Q: The target is a HIT domain-containing protein from Pseudomonadota, and the binder is a 94-residue minibinder.

Target sequence: MFKLHKKLLKTTHSVANLNLCTARLMDNAKFPWLILIPKRKNVKQILDLNKKDQIKLMEEIDYCSRVMKKAFGAFNLNVEKIGNIIPQLHIHIIARKKKDSSWPLSVWVVKGKPYKKTHLSETIKKIQKLI

Starting binder: MIEEILKRMREKKKKGEHVEVTVFSDEIDFTLASLPDGISFALRDKEKGKPRNLYLPDGVEEENYSPEAKEFIEIVEEYLKENPEIFEEIREKA

Co-folded model of the target and the binder:
């Protein structure tokens, strides 16, 4: 049975359940930051998905990228698979702006800032409205 | 069934706890998650195809739920009636 990794649960907030992926918001208010997790057991790498699911993953990355650009505006989107610490496959979709906290460097070079209560609710509702 | 879960989540939220109830299955995927001002619903009914995302503000009585919230609850309750062991797990987590 598919189960979210405990560290993903602790560091993110639920947004939506898509066909293949569950979508979650990273608890870092410095960047609009969505995470897609394919709802498949024992998947760590994209290559662990069968071909049909790899195509579906790319379709959902495209869909959610468009949602994030519309919701927050973006000079650029960073779409990343890393997985060095949390091995469960998850894809980051991060809306970047030239005035954000670490432009042009990676979001990973700055310390995160948890959402405050009203900002969290507003951000989640904003994304949910577009899905 | 779901109203019992929601009441438990609201009580834990009053104590400062974040509560998330999530089920991923062959038939549906659903999540109930506490937010500071209400409860977020995320449903994927695999027969009907589209994700449904709802927000239920704190302080709304059950008889005043929106048609969308009532439909969400109805879908999830139908599933839980067919899967009582999952209902008990969710009830304990909430």
């Amino acid at each position: 049975m598919f189960k979210l990794h405990k560290k993903l649960l602790k560091t993110t907030h639920s947004v939506a359940n898509l066909n293949l992926c569950t979508a979650r918001l990273m608890d870092n208010a410095k960047f609009p930051w969505l995470i897609l997790i394919p709802k498949r057991k024992n998947v760590k790498q994209i290559l662990d998905l069968n071909k049909k699911d790899q195509i579906k993953l790319m379709e959902e990355i495209d869909y959610c990228s468009r949602v994030m650009k519309k919701a927050f505006g973006a000079f650029n989107l960073n779409v990343e698979k890393i997985g060095n610490i949390i091995p469960q496959l998850h894809i980051h979709i991060i809306a970047r702006k030239k005035k954000d906290s670490s432009w042009p460097l990676s979001v990973w070079v700055v310390k995160g800032k948890p959402y405050k209560k009203t900002h969290l609710s507003e951000t989640i509702k904003k994304i949910q409205k577009l899905i | 069934m779901i109203e019992e879960i929601l009441k438990r989540m609201r009580e834990k939220k009053k104590k400062g706890e974040h509560v998330e109830v999530t089920v991923f299955s062959d038939e549906i995927d659903f999540t109930l998650a506490s937010l500071p001002d209400g409860i977020s619903f995320a449903l994927r009914d695999k027969e009907k195809g589209k994700p449904r995302n709802l927000y239920l503000p704190d302080g709304v009585e059950e008889e005043n739920y929106s048609p969308e919230a009532k439909e969400f609850i109805e879908i999830v309750e139908e599933y839980l009636k067919e899967n009582p062991e999952i209902f008990e797990e969710i009830r304990e987590k909430a």

How does this design sit on the target?

A: Structures and outcomes alike are computed, not measured: each effect reflects how a model rates the predicted interface. The binder uses four strands and a loop. Its E20 and D29 form salt bridges with target R24 and K39, respectively, and its F24 lies against target F2, L4, T22 and K39. Binder T31, A42 and R44 gather around target N17, while binder P36, D37 and Y55 meet the target helix that includes K117, S121 and K125.

Q: Each trial alters the reference, the best binder so far. What does P36E do?

A: This loop proline rests against target K117. Predicted binding is essentially unchanged, although glutamate keeps that contact and adds hydrogen bonds to target T118 and S121. Proline stays.

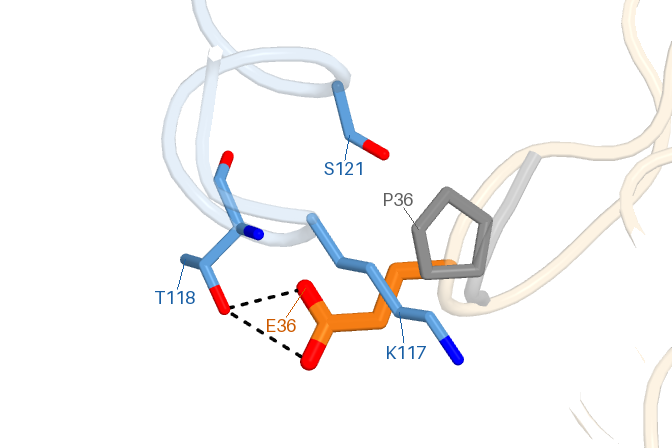
P36E is shown by target K117, T118 and S121, with the old side chain gray, the new one orange and target residues blue. These views use one predicted model apiece and draw its polar contacts as dashes; the description keeps to bonds found in a majority of the models.

Q: What about N53F, in the fourth strand?

A: N53 touches target A16 and Q128. The variant ranks about the same and is set aside. Phenylalanine also reaches target I131, but binder S40 and A42 lose their hydrogen bonds to the target, which may cancel any gain.

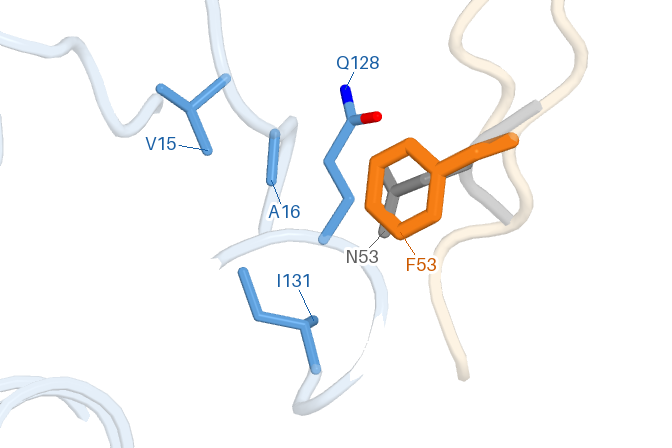
N53F appears with target V15, A16, Q128 and I131.

Q: And F30N, in the second strand?

A: F30 only grazes target N17. The substitution is predicted to impair binding and is dropped. No reliable placement emerges, but asparagine may support the strand less well than a hydrophobic residue.

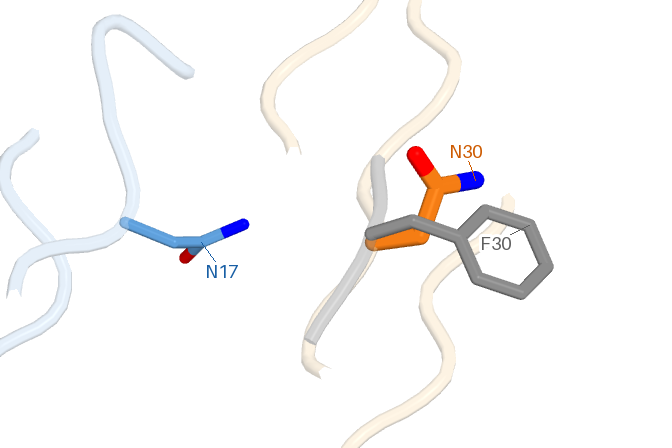
F30N is drawn beside target N17.

Q: How do F24L and D29E fare together?

A: F24 covers the patch around target F2, and D29 touches target N17 while pairing with K39. The variant ranks worse, with an uncertain pose, so neither is kept. Leucine may cover less surface, or the longer acid may fit poorly; the trial cannot separate them.

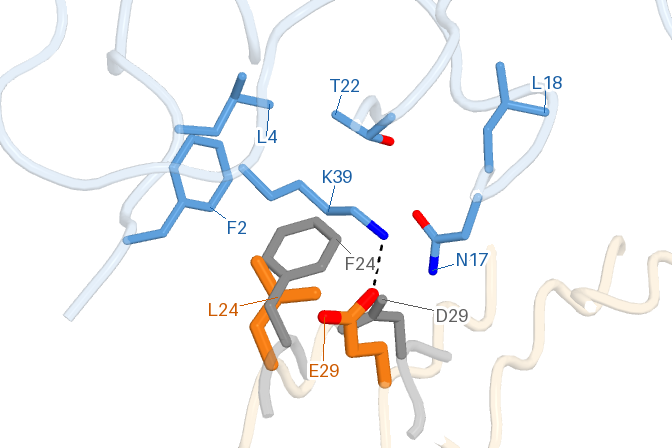
F24L and D29E appear with target F2, L4, N17, L18, T22 and K39.

Q: What happens with E20L?

A: E20, in the first strand, pairs with target R24. Predicted binding is greatly reduced, and glutamate stays. The variant cannot be placed reliably, but losing the negative charge opposite arginine is a likely cause.

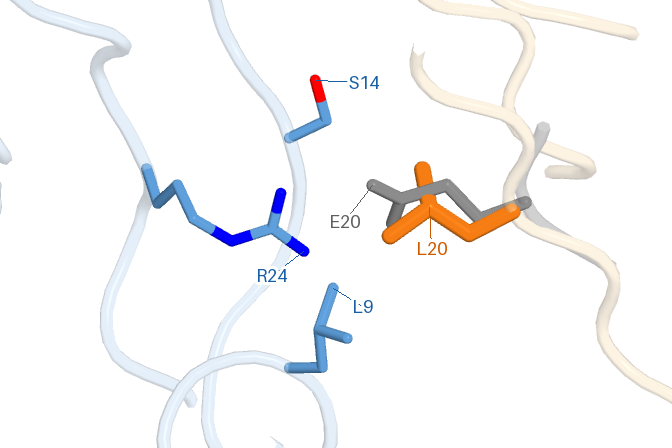
E20L is laid onto the reference pose near target L9, S14 and R24.

Q: And D29Y with P51Q?

A: D29 bridges to target K39, and P51, in the fourth strand, touches target L18. The calculation strongly disfavors the pair, which is discarded. There is no dependable structure to inspect. Tyrosine cannot form the salt bridge, though replacing the proline may also matter.

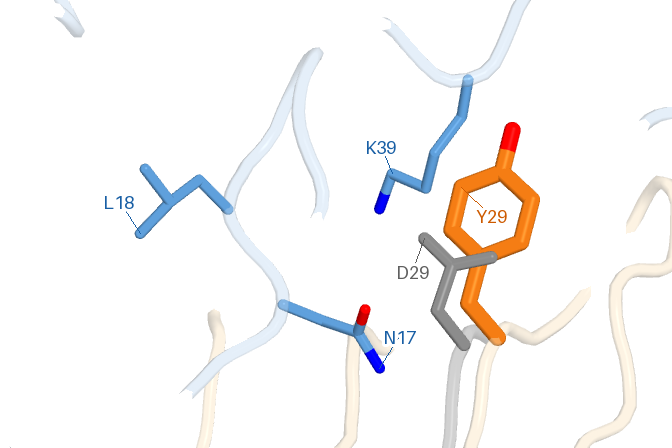
D29Y is shown with target N17, L18 and K39.

Q: What about R44Y with P57E?

A: R44, in the third strand, lies along target N17, L18 and N19, hydrogen-bonding to the last; P57, in the fourth, has no consistent partner. Predicted binding is greatly improved, and this becomes the reference. Y44 covers the same stretch without the hydrogen bond, E57 forms a salt bridge with target K125, and binder L35 meets target L120. Aromatic packing and charge pairing could both contribute.

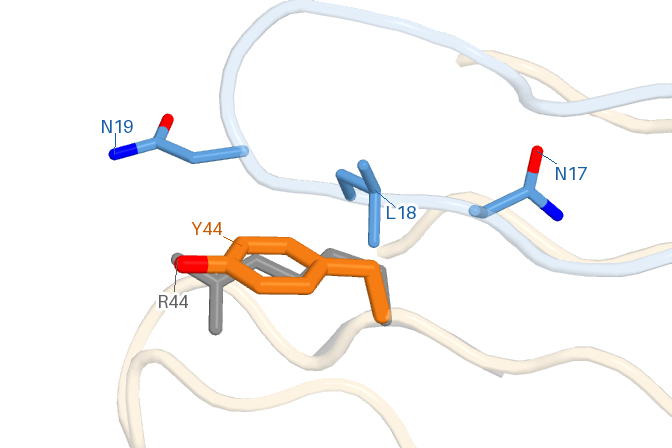
R44Y appears beside target N17, L18 and N19.

Q: What does D37N do on that reference?

A: In the loop, D37 hydrogen-bonds to target S121 and pairs with K125. The ranking hardly moves, so aspartate remains. Asparagine only brushes target T118 and S121; perhaps the lost bonds are dispensable with binder E57 also available to target K125.

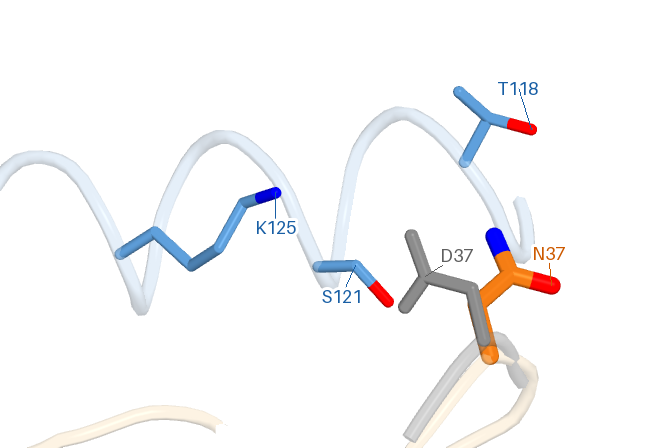
D37N is drawn with target T118, S121 and K125.

Q: And E20M?

A: E20 is still the partner of target R24. The variant ranks far worse and is rejected. Its pose is unresolved, but methionine, like leucine, is uncharged, suggesting that similar length cannot replace the carboxylate.

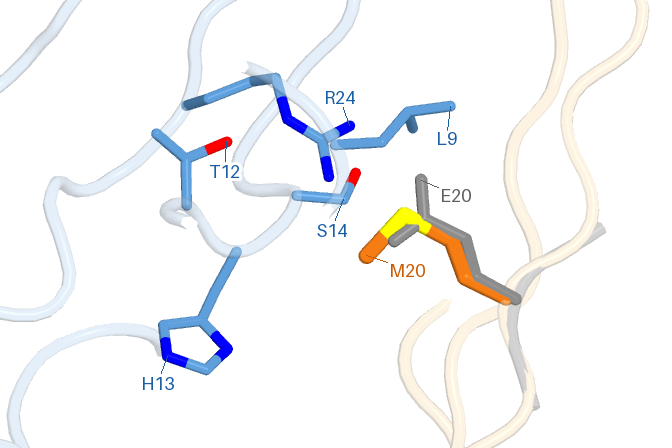
E20M is laid onto the reference pose near target L9, T12, H13, S14 and R24.

Q: How about E20D with F24K?

A: The original residues engage target R24 and the patch around target F2, respectively. The pair is predicted to impair binding severely, and neither is retained. No trustworthy pose results. Aspartate may fall short of the arginine, or lysine may suit a partly hydrophobic patch beside target K39 poorly.

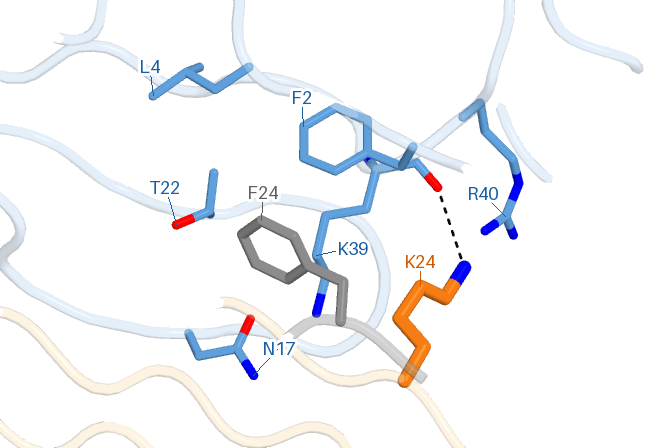
F24K appears with target F2, L4, N17, T22, K39 and R40.

Q: What comes of F30L with Y55F?

A: F30 skims target N17, and Y55, in the fourth strand, rests on target K125. The calculation favors the pair, and both carry forward. L30 remains peripheral, while F55 keeps its contact and, along with binder L35, reaches target S121; binder F24 loses target T22. Removing the hydroxyl may help the ring settle against the helix, but neither substitution is tested alone.

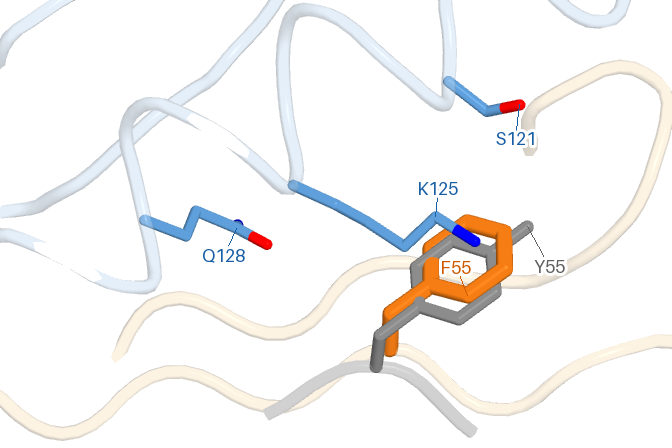
Y55F is shown beside target S121, K125 and Q128.

Q: And T31K with Y44R?

A: T31 hydrogen-bonds to target N17, and Y44 covers target N17 through N19. Predicted binding falls sharply, so the reference stands. The complex is too uncertain to read. Lysine may disrupt the hydrogen bond, and two added positive charges near target K39 may be unwelcome, but their shares are unknown.

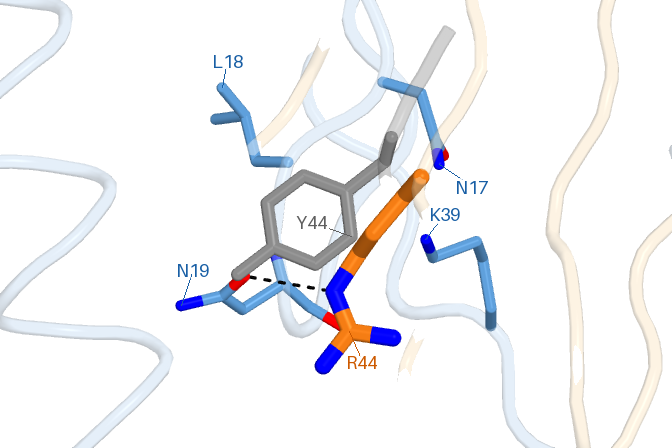
Y44R is drawn with target N17, L18, N19 and K39.

Q: What does P36W do?

A: Proline still contacts target K117. The variant ranks level with the reference and is not adopted. Tryptophan adds contact with target T118, and the salt bridge to target K125 shifts from binder E57 to D37. Given the similar result with glutamate, this loop position seems permissive.

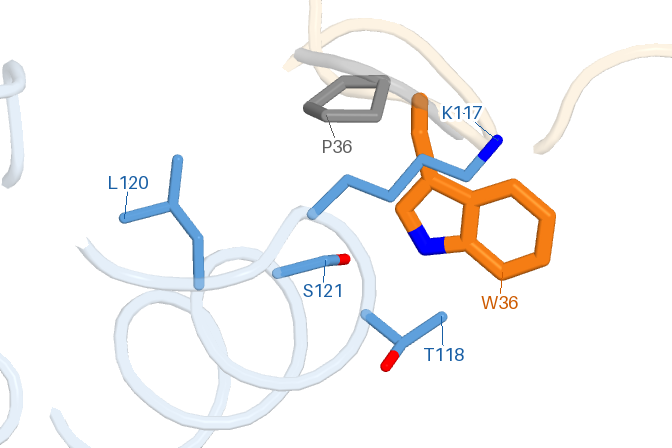
P36W appears with target K117, T118, L120 and S121.

Q: And Y44F?

A: Y44 lies along target N17, L18 and N19. Predicted binding is about the same, and tyrosine stays. Phenylalanine touches the same residues, suggesting that the hydroxyl adds little.

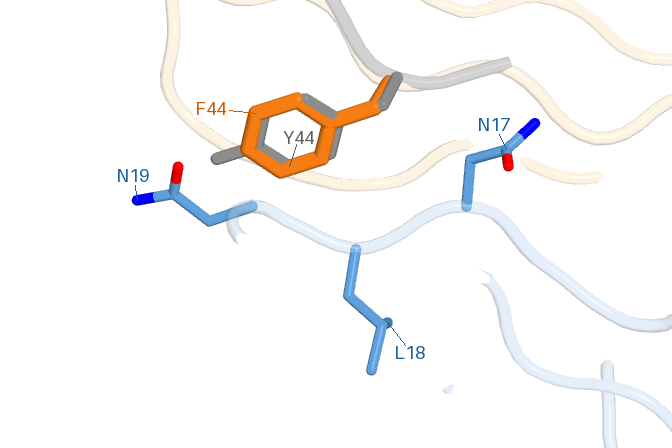
Y44F is shown by target N17, L18 and N19.

Q: What about L30M?

A: L30 has only glancing contact with target N17. The calculation shows no clear preference, so leucine remains. Methionine is equally peripheral, consistent with a position that accepts several hydrophobic side chains.

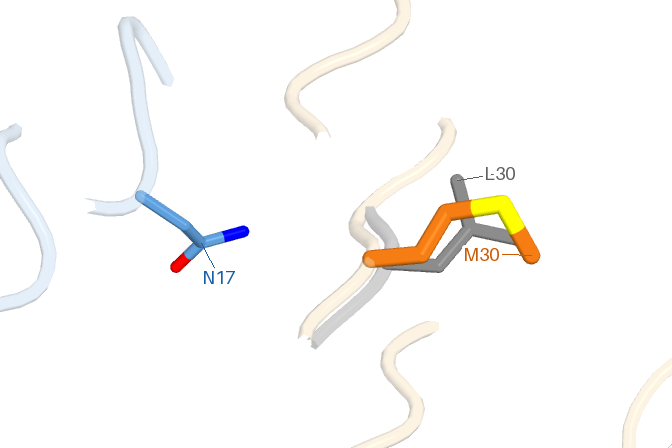
L30M appears beside target N17.

Q: How do D29H and F41Q fare?

A: D29 pairs with target K39, while F41, in the third strand, scarcely reaches target Q128. The variant ranks far worse and is dropped. It has no reliable placement. Losing the acid could be responsible, as could losing a ring that may support the binder's fold.

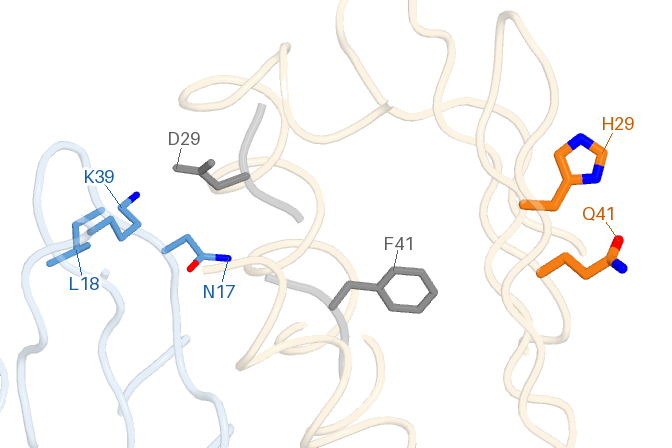
D29H and F41Q are laid onto the reference pose, with target N17, L18 and K39.

Q: And E92K?

A: E92, in the binder's third helix, has no regular contact with the target. Predicted binding is effectively unchanged, and glutamate is kept. Lysine finds no partner either, probably explaining why the charge reversal matters so little.

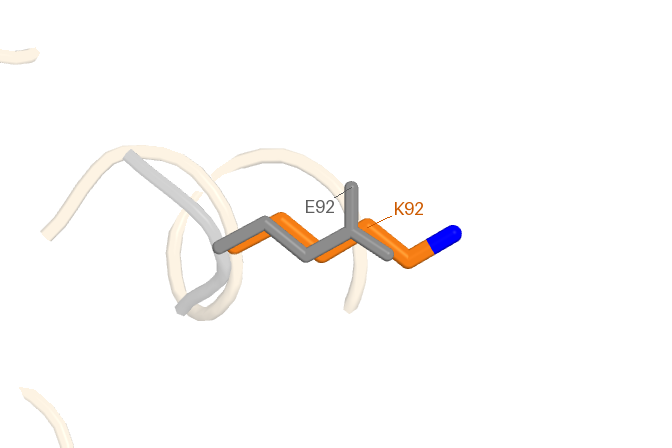
E92K is shown with no target residue close enough to draw.

Q: What happens with F72A?

A: F72, in the second helix, also lacks a lasting target contact. The substitution is predicted to improve binding and joins the reference. Alanine does not engage the target, but binder S40 and N53 gain hydrogen bonds to the target backbone at S14 and N17, respectively, and N53 packs against target A16. The binder may settle differently, though contacts at position 72 do not explain the result.

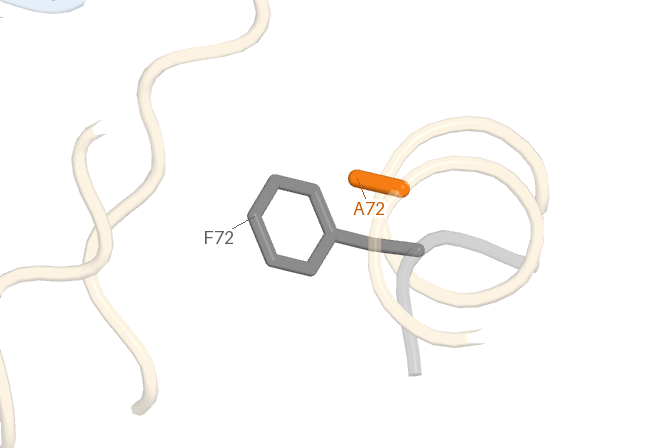
F72A is shown with no target residue within drawing range.

Q: And A33E?

A: A33, in the second strand, just brushes target S14. The variant ranks better and becomes the reference. Glutamate packs against target H13 and hydrogen-bonds to both that residue and the backbone of target S14. Binder L35 moves from target L120 and I124 to H13, and binder F55 gains a backbone hydrogen bond with target Q128. The longer, polar side chain probably reaches partners that alanine cannot.

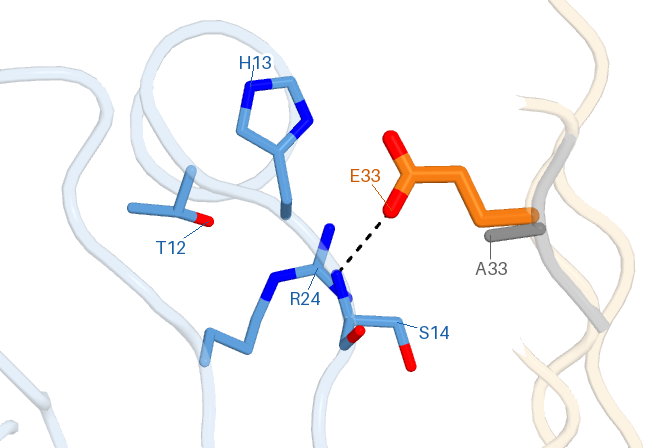
A33E appears with target T12, H13, S14 and R24.

Q: Which design ranks best overall?

A: The one carrying F30L, A33E, R44Y, Y55F, P57E and F72A. It ranks far better than the start, and its interface is predicted with confidence.

Final binder: MIEEILKRMREKKKKGEHVEVTVFSDEIDLTLESLPDGISFALYDKEKGKPRNLFLEDGVEEENYSPEAKEAIEIVEEYLKENPEIFEEIREKA

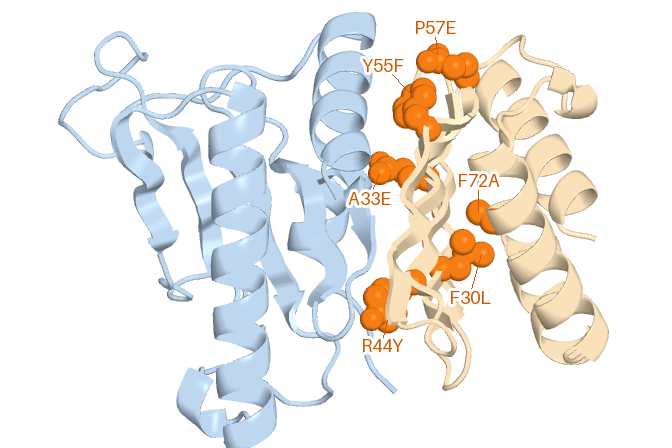
The final complex shows the target pale blue, the binder pale orange and side chains that differ from the start as orange spheres.

Q: What does this target want from a binder?

A: The predictions favor acids facing the target's basic and polar residues. Single substitutions support binder E20 opposite target R24, and binder E33 beside target H13 and S14. Binder D29 and E57, opposite target K39 and K125, fit the pattern, though their evidence comes only from paired changes.

The favored designs also place aromatic rings at binder position 24 against target F2, at 44 along target N17 to N19, and at 55 against the target helix. They keep the small, polar T31 as a partner for target N17, and a hydrophobic residue at binder position 30.

The calculation disfavors hydrophobic replacements for binder E20 and asparagine at position 30, along with every tested pair that replaces binder F24, D29 or T31. Extra contacts from bulky rings at binder positions 36 and 53 bring no predicted gain, whereas alanine at position 72 is favored without directly engaging the target.